Researcher: The target is the cyanobacterial photosystem II protein Psb28: MTARIQLAIGIDEEASDVKITRSKDGDTSVAVFFFESPNCMTGPNAATNEILGMYMIDEEGEIITRNVNAKFINGKSAGIEAIHKINGQYEWERFLRFMNRYAEANGMSLNKA

The starting antibody Fv is: VH: QVQLVQSGAEVKKPGASVKVSCKASGYSFTSDTISWVRQAPGQGLEWMGVIDLLDFTNYAQKLQGRVTMTTDTSTSTAYMELRSLRSDDTAVYYCARALTPSYEVWGQGTTVTVSS VL: DIQMTQSPSSLSASVGDRVTITCRASEDIYKYVSWYQQKPGKAPKLLIYAADKLGTGVPSRFSGSGSGTDFTLTISSLQPEDFATYYCQQNNKGYTFGQGTKLEIK

In silico complex, binder last:
């Protein structure tokens, strides 16, 4: 099953940037996703699509964050930012499996910092 | 079939260092998280630390400052280095890798003996 | 660090018996517990992950339960090949093993 990200139900997105940080004690991590021109905002149904969060979907199921915000630079829309906080080693490893699958499916490299 | 093959047994003196290798062979598309676990003779399992595909590490508090875990992706090999060895570091050292949440592969173990 | 306390330390049972081993965490770890089987001279083998999910190729006589701080491994009908030492492991904040339970066949 292909790993994918959706901001609006049924509409696949390609992240423009993903930045991952992990606390020094290894207990918490934060992944910040940026979507410069999300498909859900530029497609034929842009005015009717509801952004419900960010859904990270693969063969193991869904990982969801509701922390999704519009980004503005100089008062002008610059895209969508989604923030996913991960607590504990088990959920971190689950997230890494998703990210590896997603990066492979989209021809991306995963980099620390 | 994925296998983890560890380097051979080591005999060390107190104060020395040891570096154990763990080479993956076979094919895998899942997790690259490598866990290191040791077991002293007649004792239980002791977790040492983990390293992931982004090279983030998480070490057992008791070993902080004495242990370093690294990977070499070009050779599919993980390394664990333990410094300032003591006699109570005598143990079998294992590496382990989760291929899926339900299935792990373990190395055969590396015996490290620390004696004067 | 999170401490994991296993009970009992050792246990003798007969083939066909139902065996229960418990593990208590020093703080709430939700369901982030694995159970391992280890035979002498061998690496551990995963039996249960996420408290109650069966590892690949593990016989259905093994089951796990629990959430929060109290966790249980059950073998519903003991077989001769189940003679081993069993460990719980929390995997929420680093990893911590319990001290082990040695299961001996009468």
């Amino acid at each position: 099953m292909t790993a994918r990200i959706q901001l609006a139900i049924g509409i696949d997105e390609e992240a423009s940037d993903v930045k991952i940080t992990r606390s020094k004690d290894g207990d918490t991590s934060v992944a910040v996703f940026f979507f410069e021109s999300p498909n859900c905002m530029t497609g034929p149904n842009a005015a009717t699509n509801e952004i419900l969060g960010m859904y990270m979907i693969d063969e193991e199921g869904e990982i969801i964050t509701r922390n999704v915000n519009a980004k503005f630079i100089n008062g002008k829309s610059a895209g969508i930012e989604a923030i996913h906080k991960i607590n504990g080693q088990y959920e971190w490893e689950r997230f890494l499996r998703f990210m590896n699958r997603y990066a492979e499916a989209n021809g991306m490299s995963l980099n620390k910092a | 079939q994925v296998q983890l093959v560890q380097s051979g047994a080591e005999v060390k003196k107190p104060g020395a260092s040891v570096k154990v290798s763990c080479k993956a062979s076979g094919y895998s598309f899942t997790s690259d998280t490598i866990s290191w676990v040791r077991q002293a003779p007649g004792q239980g399992l002791e977790w040492m630390g983990v390293i992931d595909l982004l090279d983030f590490t998480n070490y057992a508090q008791k070993l902080q400052g004495r242990v370093t875990m690294t990977t070499d992706t070009s050779t599919s090999t993980a390394y664990m280095e333990l410094r300032s060895l003591r006699s109570d570091d005598t143990a079998v050292y294992y590496c382990a890798r989760a291929l899926t949440p339900s299935y792990e592969v373990w190395g055969q173990g590396t015996t490290v003996t620390v004696s004067s | 660090d999170i401490q994991m306390t296993q009970s009992p330390s050792s246990l003798s049972a007969s083939v066909g018996d139902r065996v229960t081993i418990t593990c208590r965490a020093s703080e709430d770890i939700y369901k982030y517990v694995s159970w391992y089987q280890q035979k002498p001279g061998k690496a551990p083998k995963l039996l249960i992950y996420a408290a109650d999910k069966l590892g690949t190729g593990v016989p259905s006589r093994f089951s796990g339960s629990g959430s929060g701080t109290d966790f249980t491994l059950t073998i519903s009908s003991l077989q001769p090949e189940d003679f081993a030492t069993y460990y719980c492991q929390q995997n929420n904040k680093g990893y911590t093993f319990g001290q082990g339970t040695k299961l001996e066949i009468k």

How does it sit?

Modeller: All structures and outcomes here are computed, not measured. Numbering runs sequentially along each chain. Heavy-chain CDR-H2 covers target Trp92, Leu96 and Leu110, while light-chain loops meet the helical target residues Gln89, Tyr90, Glu91 and Glu93.

Researcher: Is heavy-chain Asp55→Glu + Pro101→Ala favourable for binding?

Modeller: Favourable, as predicted, making this the running best. Proline rests against target Glu60 and Arg97; alanine, which has a backbone NH, hydrogen-bonds through its backbone to Glu60. Heavy-chain Leu99 gains a backbone bond to target Arg101, and heavy-chain Thr100 meets Glu60. Position 55 grazes target Lys112 either way, though neither substitution is isolated.

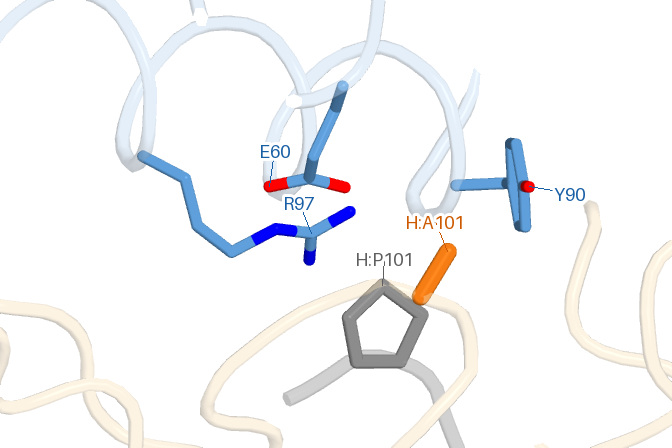
Heavy-chain Pro101→Ala, old side chain gray and new orange, with target Glu60, Tyr90 and Arg97 in blue. The close-ups each come from a single predicted structure, whose polar contacts are dashed; a bond that most other predictions lack is treated as absent in the text.

Researcher: Would the antibody bind better or worse with heavy-chain Thr33→Asp + light-chain Tyr32→Phe?

Modeller: Far worse in prediction, with no reliable placement. Aspartate may repel target Glu93, which threonine touches, and phenylalanine lacks tyrosine's hydroxyl for bonding to target Glu91.

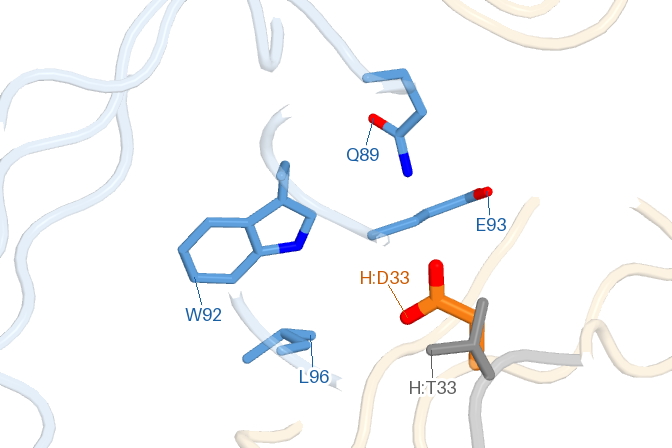
Heavy-chain Thr33→Asp with target Gln89, Trp92, Glu93 and Leu96.

Researcher: Does heavy-chain Thr33→Ile strengthen the hold?

Modeller: No, predicted binding weakens. Isoleucine reaches target Leu96 as well as Glu93, but heavy-chain Leu53, Leu99 and Thr100 lose their respective contacts with target Asn100, Arg101 and Glu60. The extra bulk may shift neighbouring loops.

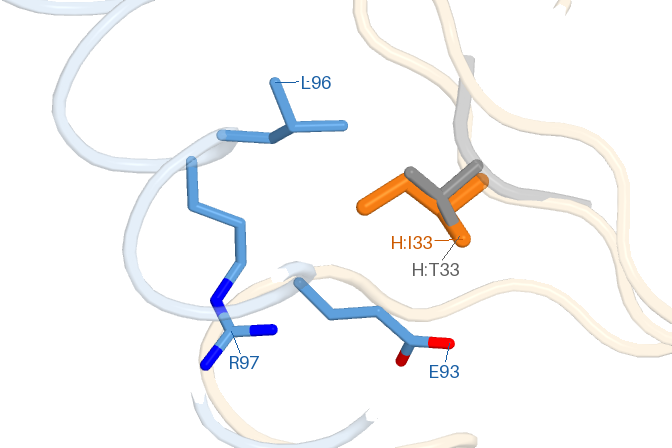
Heavy-chain Thr33→Ile with target Glu93, Leu96 and Arg97.

Researcher: After heavy-chain Phe56→Leu + light-chain Tyr32→Phe, is binding more or less avid?

Modeller: Much less, the prediction suggests, and no dependable pose emerges. The variant removes a ring lying against target Arg22, Trp92 and Lys112, along with the hydroxyl facing target Glu91. Either loss could matter.

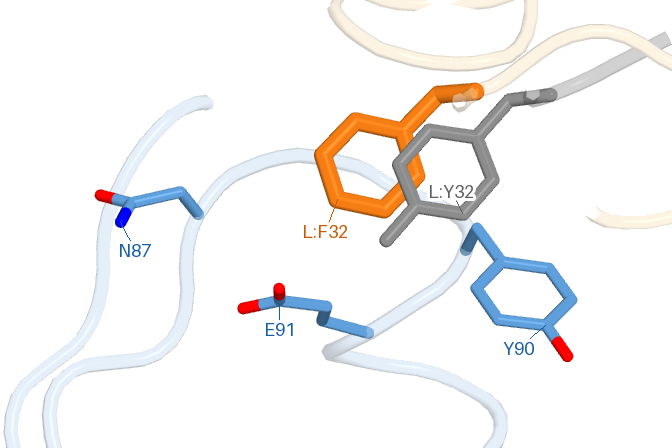
Light-chain Tyr32→Phe with target Asn87, Tyr90 and Glu91.

Researcher: Is heavy-chain Thr30→Ile + Thr100→His favourable or unfavourable?

Modeller: Strongly unfavourable for predicted binding. Position 30 loses its backbone bond to target Asn100, and histidine only skims target Glu60, where threonine nestles. Heavy-chain Ala101 gains contact with target Tyr90, but CDR-H3's backbone bonds to target Glu60 and Arg101 disappear.

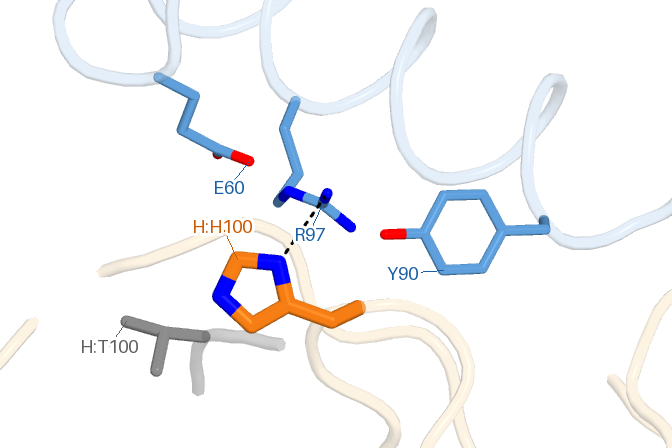
Heavy-chain Thr100→His, the old binder overlaid on the new pose, with target Glu60, Tyr90 and Arg97.

Researcher: Would heavy-chain Thr33→Ile + light-chain Asn91→Gln + Tyr95→Lys bind better or worse?

Modeller: Better, by prediction, and it becomes the running best. Lysine replaces tyrosine's hydrogen bond to target Glu93 with a salt bridge. Glutamine keeps the backbone bond to target Tyr90 and adds packing there, while isoleucine adds target Leu96. Since isoleucine alone does worse, the light-chain changes probably supply the gain or help accommodate it.

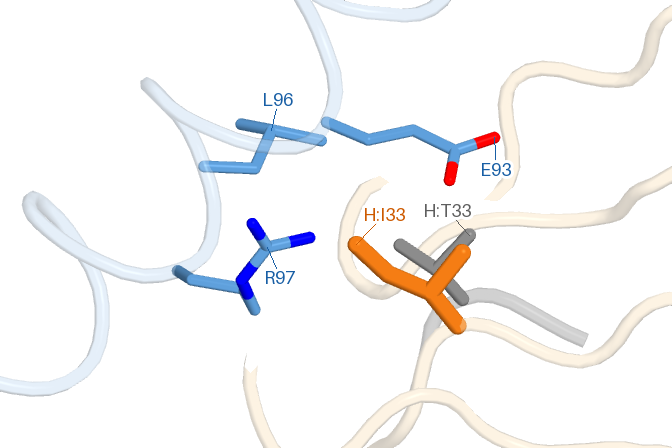
Heavy-chain Thr33→Ile beside target Glu93, Leu96 and Arg97.

Researcher: Does light-chain Tyr32→Asp + Ala50→Gly + Asn92→Asp tighten the hold?

Modeller: No, the modelled hold loosens. Position 32 loses target Glu91, position 92 loses its backbone bond to target Gln89, and light-chain Lys93 loses a salt bridge to target Asp27. Position 50 still grazes target Tyr90. Added negative charge plausibly suits this acidic surface poorly.

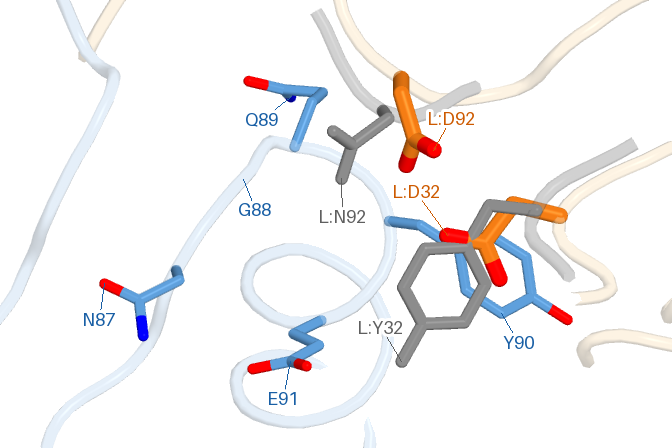
Light-chain Tyr32→Asp + Asn92→Asp with target Asn87 through Glu91.

Researcher: With heavy-chain Ile33→Leu + light-chain Tyr32→Phe, is binding more or less avid?

Modeller: Far less, as computed. Leucine keeps target Glu93 but loses Leu96; phenylalanine keeps target Tyr90 but loses Glu91. The bridge to target Asp27 also goes, and new hydrogen bonds to target Arg97 and Gln89 apparently cannot compensate.

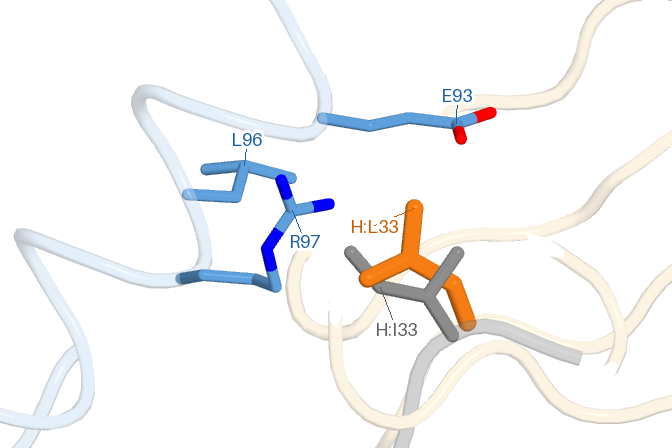
Heavy-chain Ile33→Leu with target Glu93, Leu96 and Arg97.

Researcher: Is light-chain Ala50→Trp favourable?

Modeller: Unfavourable for modelled binding. Tryptophan lies against target Tyr90, which alanine hardly reaches, but heavy-chain Ile33 loses target Leu96, heavy-chain Leu54 loses target Trp92, and the bridge to target Asp27 breaks. The large ring may nudge the whole antibody aside.

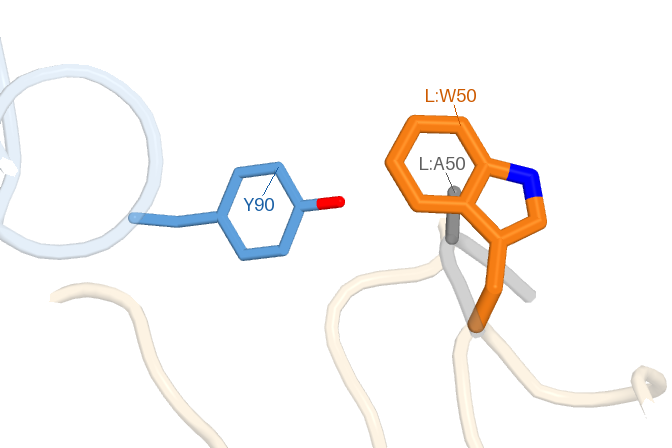
Light-chain Ala50→Trp with target Tyr90.

Researcher: Would light-chain Asn92→Tyr leave the antibody worse at binding the target, or better?

Modeller: Better in prediction, so it joins the running best. The backbone bond to target Gln89 stays, and the ring now covers target Asn87 and Gly88. That added surface seems to outweigh losing the bridge to target Asp27 and heavy-chain Leu53's contact with target Asn100.

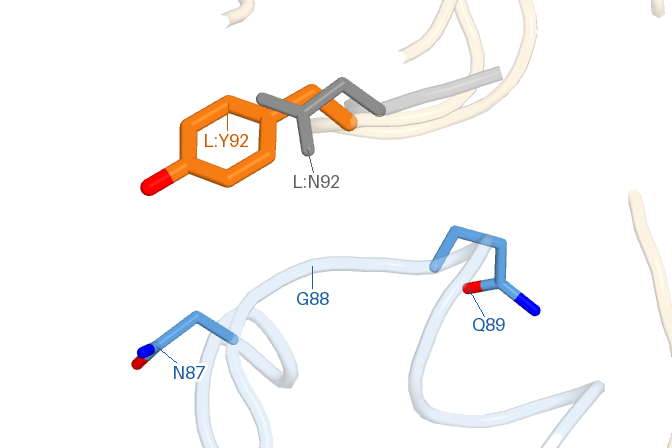
Light-chain Asn92→Tyr with target Asn87, Gly88 and Gln89.

Researcher: Does heavy-chain Leu53→Phe strengthen the hold?

Modeller: No, predicted binding stays roughly level, so leucine remains. Both residues contact target Leu96 and Leu110; phenylalanine also reaches target Asn100, without evident benefit.

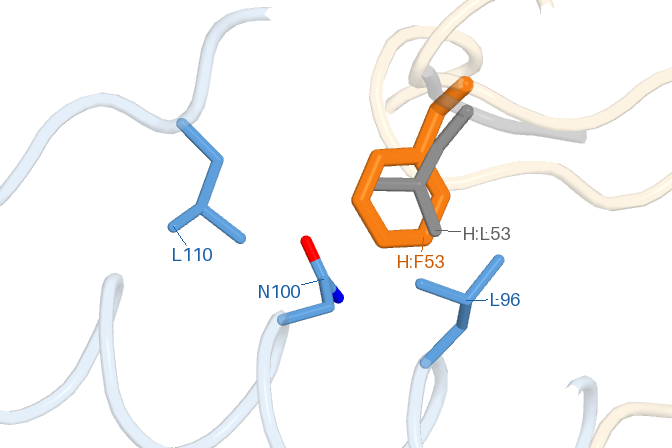
Heavy-chain Leu53→Phe with target Leu96, Asn100 and Leu110.

Researcher: After light-chain Tyr32→Lys + Lys95→His, does it bind more or less avidly?

Modeller: Far less avidly is the prediction, with no trustworthy pose. The variant gives up the tyrosine against target Tyr90 and Glu91, and histidine, shorter and mostly neutral, is unlikely to preserve the salt bridge to target Glu93.

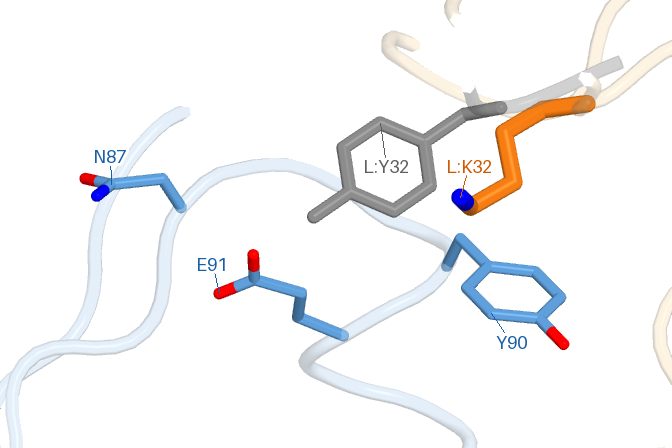
Light-chain Tyr32→Lys with target Asn87, Tyr90 and Glu91.

Researcher: Is heavy-chain Glu55→Gly favourable or unfavourable?

Modeller: Neither; it looks neutral in prediction, and glutamate stays. Both residues merely brush target Lys112, suggesting this side chain contributes little.

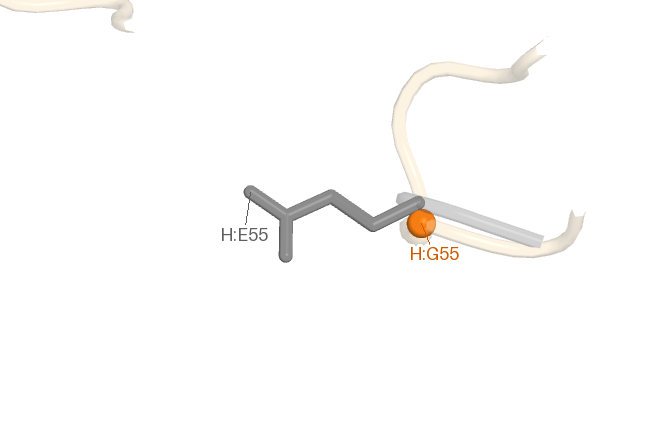
Heavy-chain Glu55→Gly, with no target residue near enough to draw.

Researcher: Would heavy-chain Asn58→Asp bind better or worse?

Modeller: Much worse, as modelled. Asparagine's hydrogen bond to target Gln89 disappears, as do CDR-H3's contacts with target Glu60 and Arg101, although light-chain Lys93 gains target Gly88. Aspartate is similar in size but charged and lacks the amide donor, which may explain the loss.

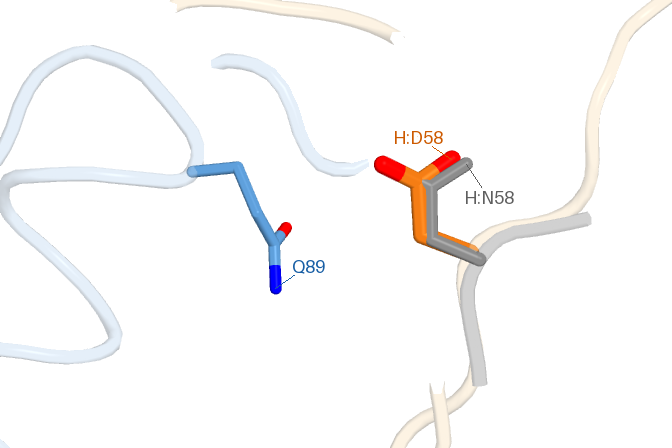
Heavy-chain Asn58→Asp with target Gln89.

Researcher: Does heavy-chain Leu53→Phe + Glu55→Gly + light-chain Ile29→Val strengthen binding?

Modeller: No, expected binding is about the same, and the running best stands. Phenylalanine again adds target Asn100, glycine still skims target Lys112, and neither residue at light-chain 29 makes lasting target contact.

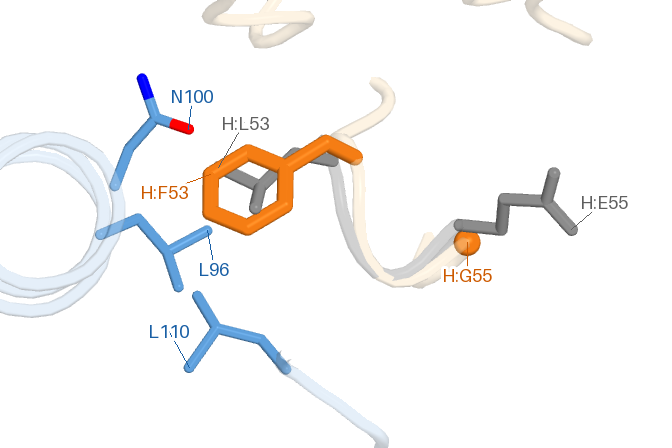
Heavy-chain Leu53→Phe + Glu55→Gly with target Leu96, Asn100 and Leu110.

Researcher: After heavy-chain Ile33→Thr + Leu53→Phe + light-chain Tyr92→Asn, is binding more or less avid?

Modeller: Less avid, by prediction. Threonine gives up target Leu96 and asparagine gives up target Asn87 and Gly88, while phenylalanine adds target Asn100. Because phenylalanine alone looks neutral, the two reversions are the likelier cause, though their shares are unresolved.

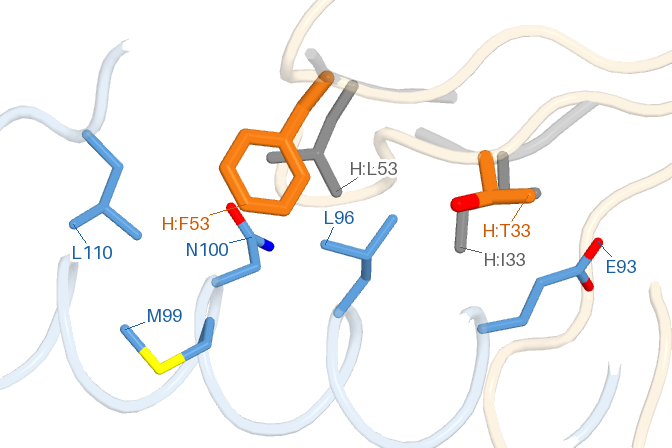
Heavy-chain Leu53→Phe + Ile33→Thr with target Glu93, Leu96, Met99, Asn100 and Leu110.

Researcher: Which design is best overall?

Modeller: The one carrying heavy-chain Thr33→Ile + Asp55→Glu + Pro101→Ala and light-chain Asn91→Gln + Asn92→Tyr + Tyr95→Lys. It is predicted to bind far better than the start, with a confidently modelled interface: VH: QVQLVQSGAEVKKPGASVKVSCKASGYSFTSDIISWVRQAPGQGLEWMGVIDLLEFTNYAQKLQGRVTMTTDTSTSTAYMELRSLRSDDTAVYYCARALTASYEVWGQGTTVTVSS VL: DIQMTQSPSSLSASVGDRVTITCRASEDIYKYVSWYQQKPGKAPKLLIYAADKLGTGVPSRFSGSGSGTDFTLTISSLQPEDFATYYCQQQYKGKTFGQGTKLEIK

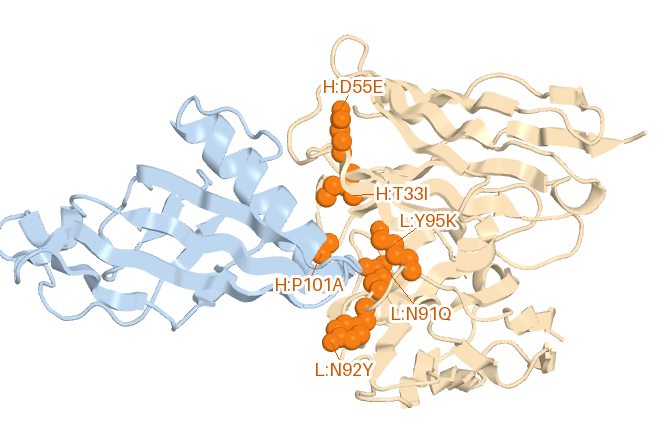
The final complex, target pale blue and binder pale orange, with side chains that differ from the start as orange spheres.

Researcher: What does this target want from a binder?

Modeller: On the light chain, the predictions favour an aromatic residue at 92 over target Asn87 and Gly88. Lysine at 95 facing target Glu93 and glutamine at 91 against target Tyr90 are favoured as part of a combination. Tyrosine at 32, bonded to target Glu91, looks worth keeping: every variant replacing it fares worse, though none changes it alone.

On the heavy chain, the favoured design keeps hydrophobic residues at 53, 54 and 56 around target Trp92, Leu96 and Leu110, a neutral amide at 58 for target Gln89, and alanine at 101 in a loop whose backbone bonds to target Glu60 and Arg101. Isoleucine at 33 is supported only alongside the light-chain changes, while 53 tolerates phenylalanine and 55 tolerates glycine.

The predictions discourage new acidic residues facing target Gln89 through Glu93, and bulk that gains one contact at the expense of several others, as tryptophan does at light-chain 50.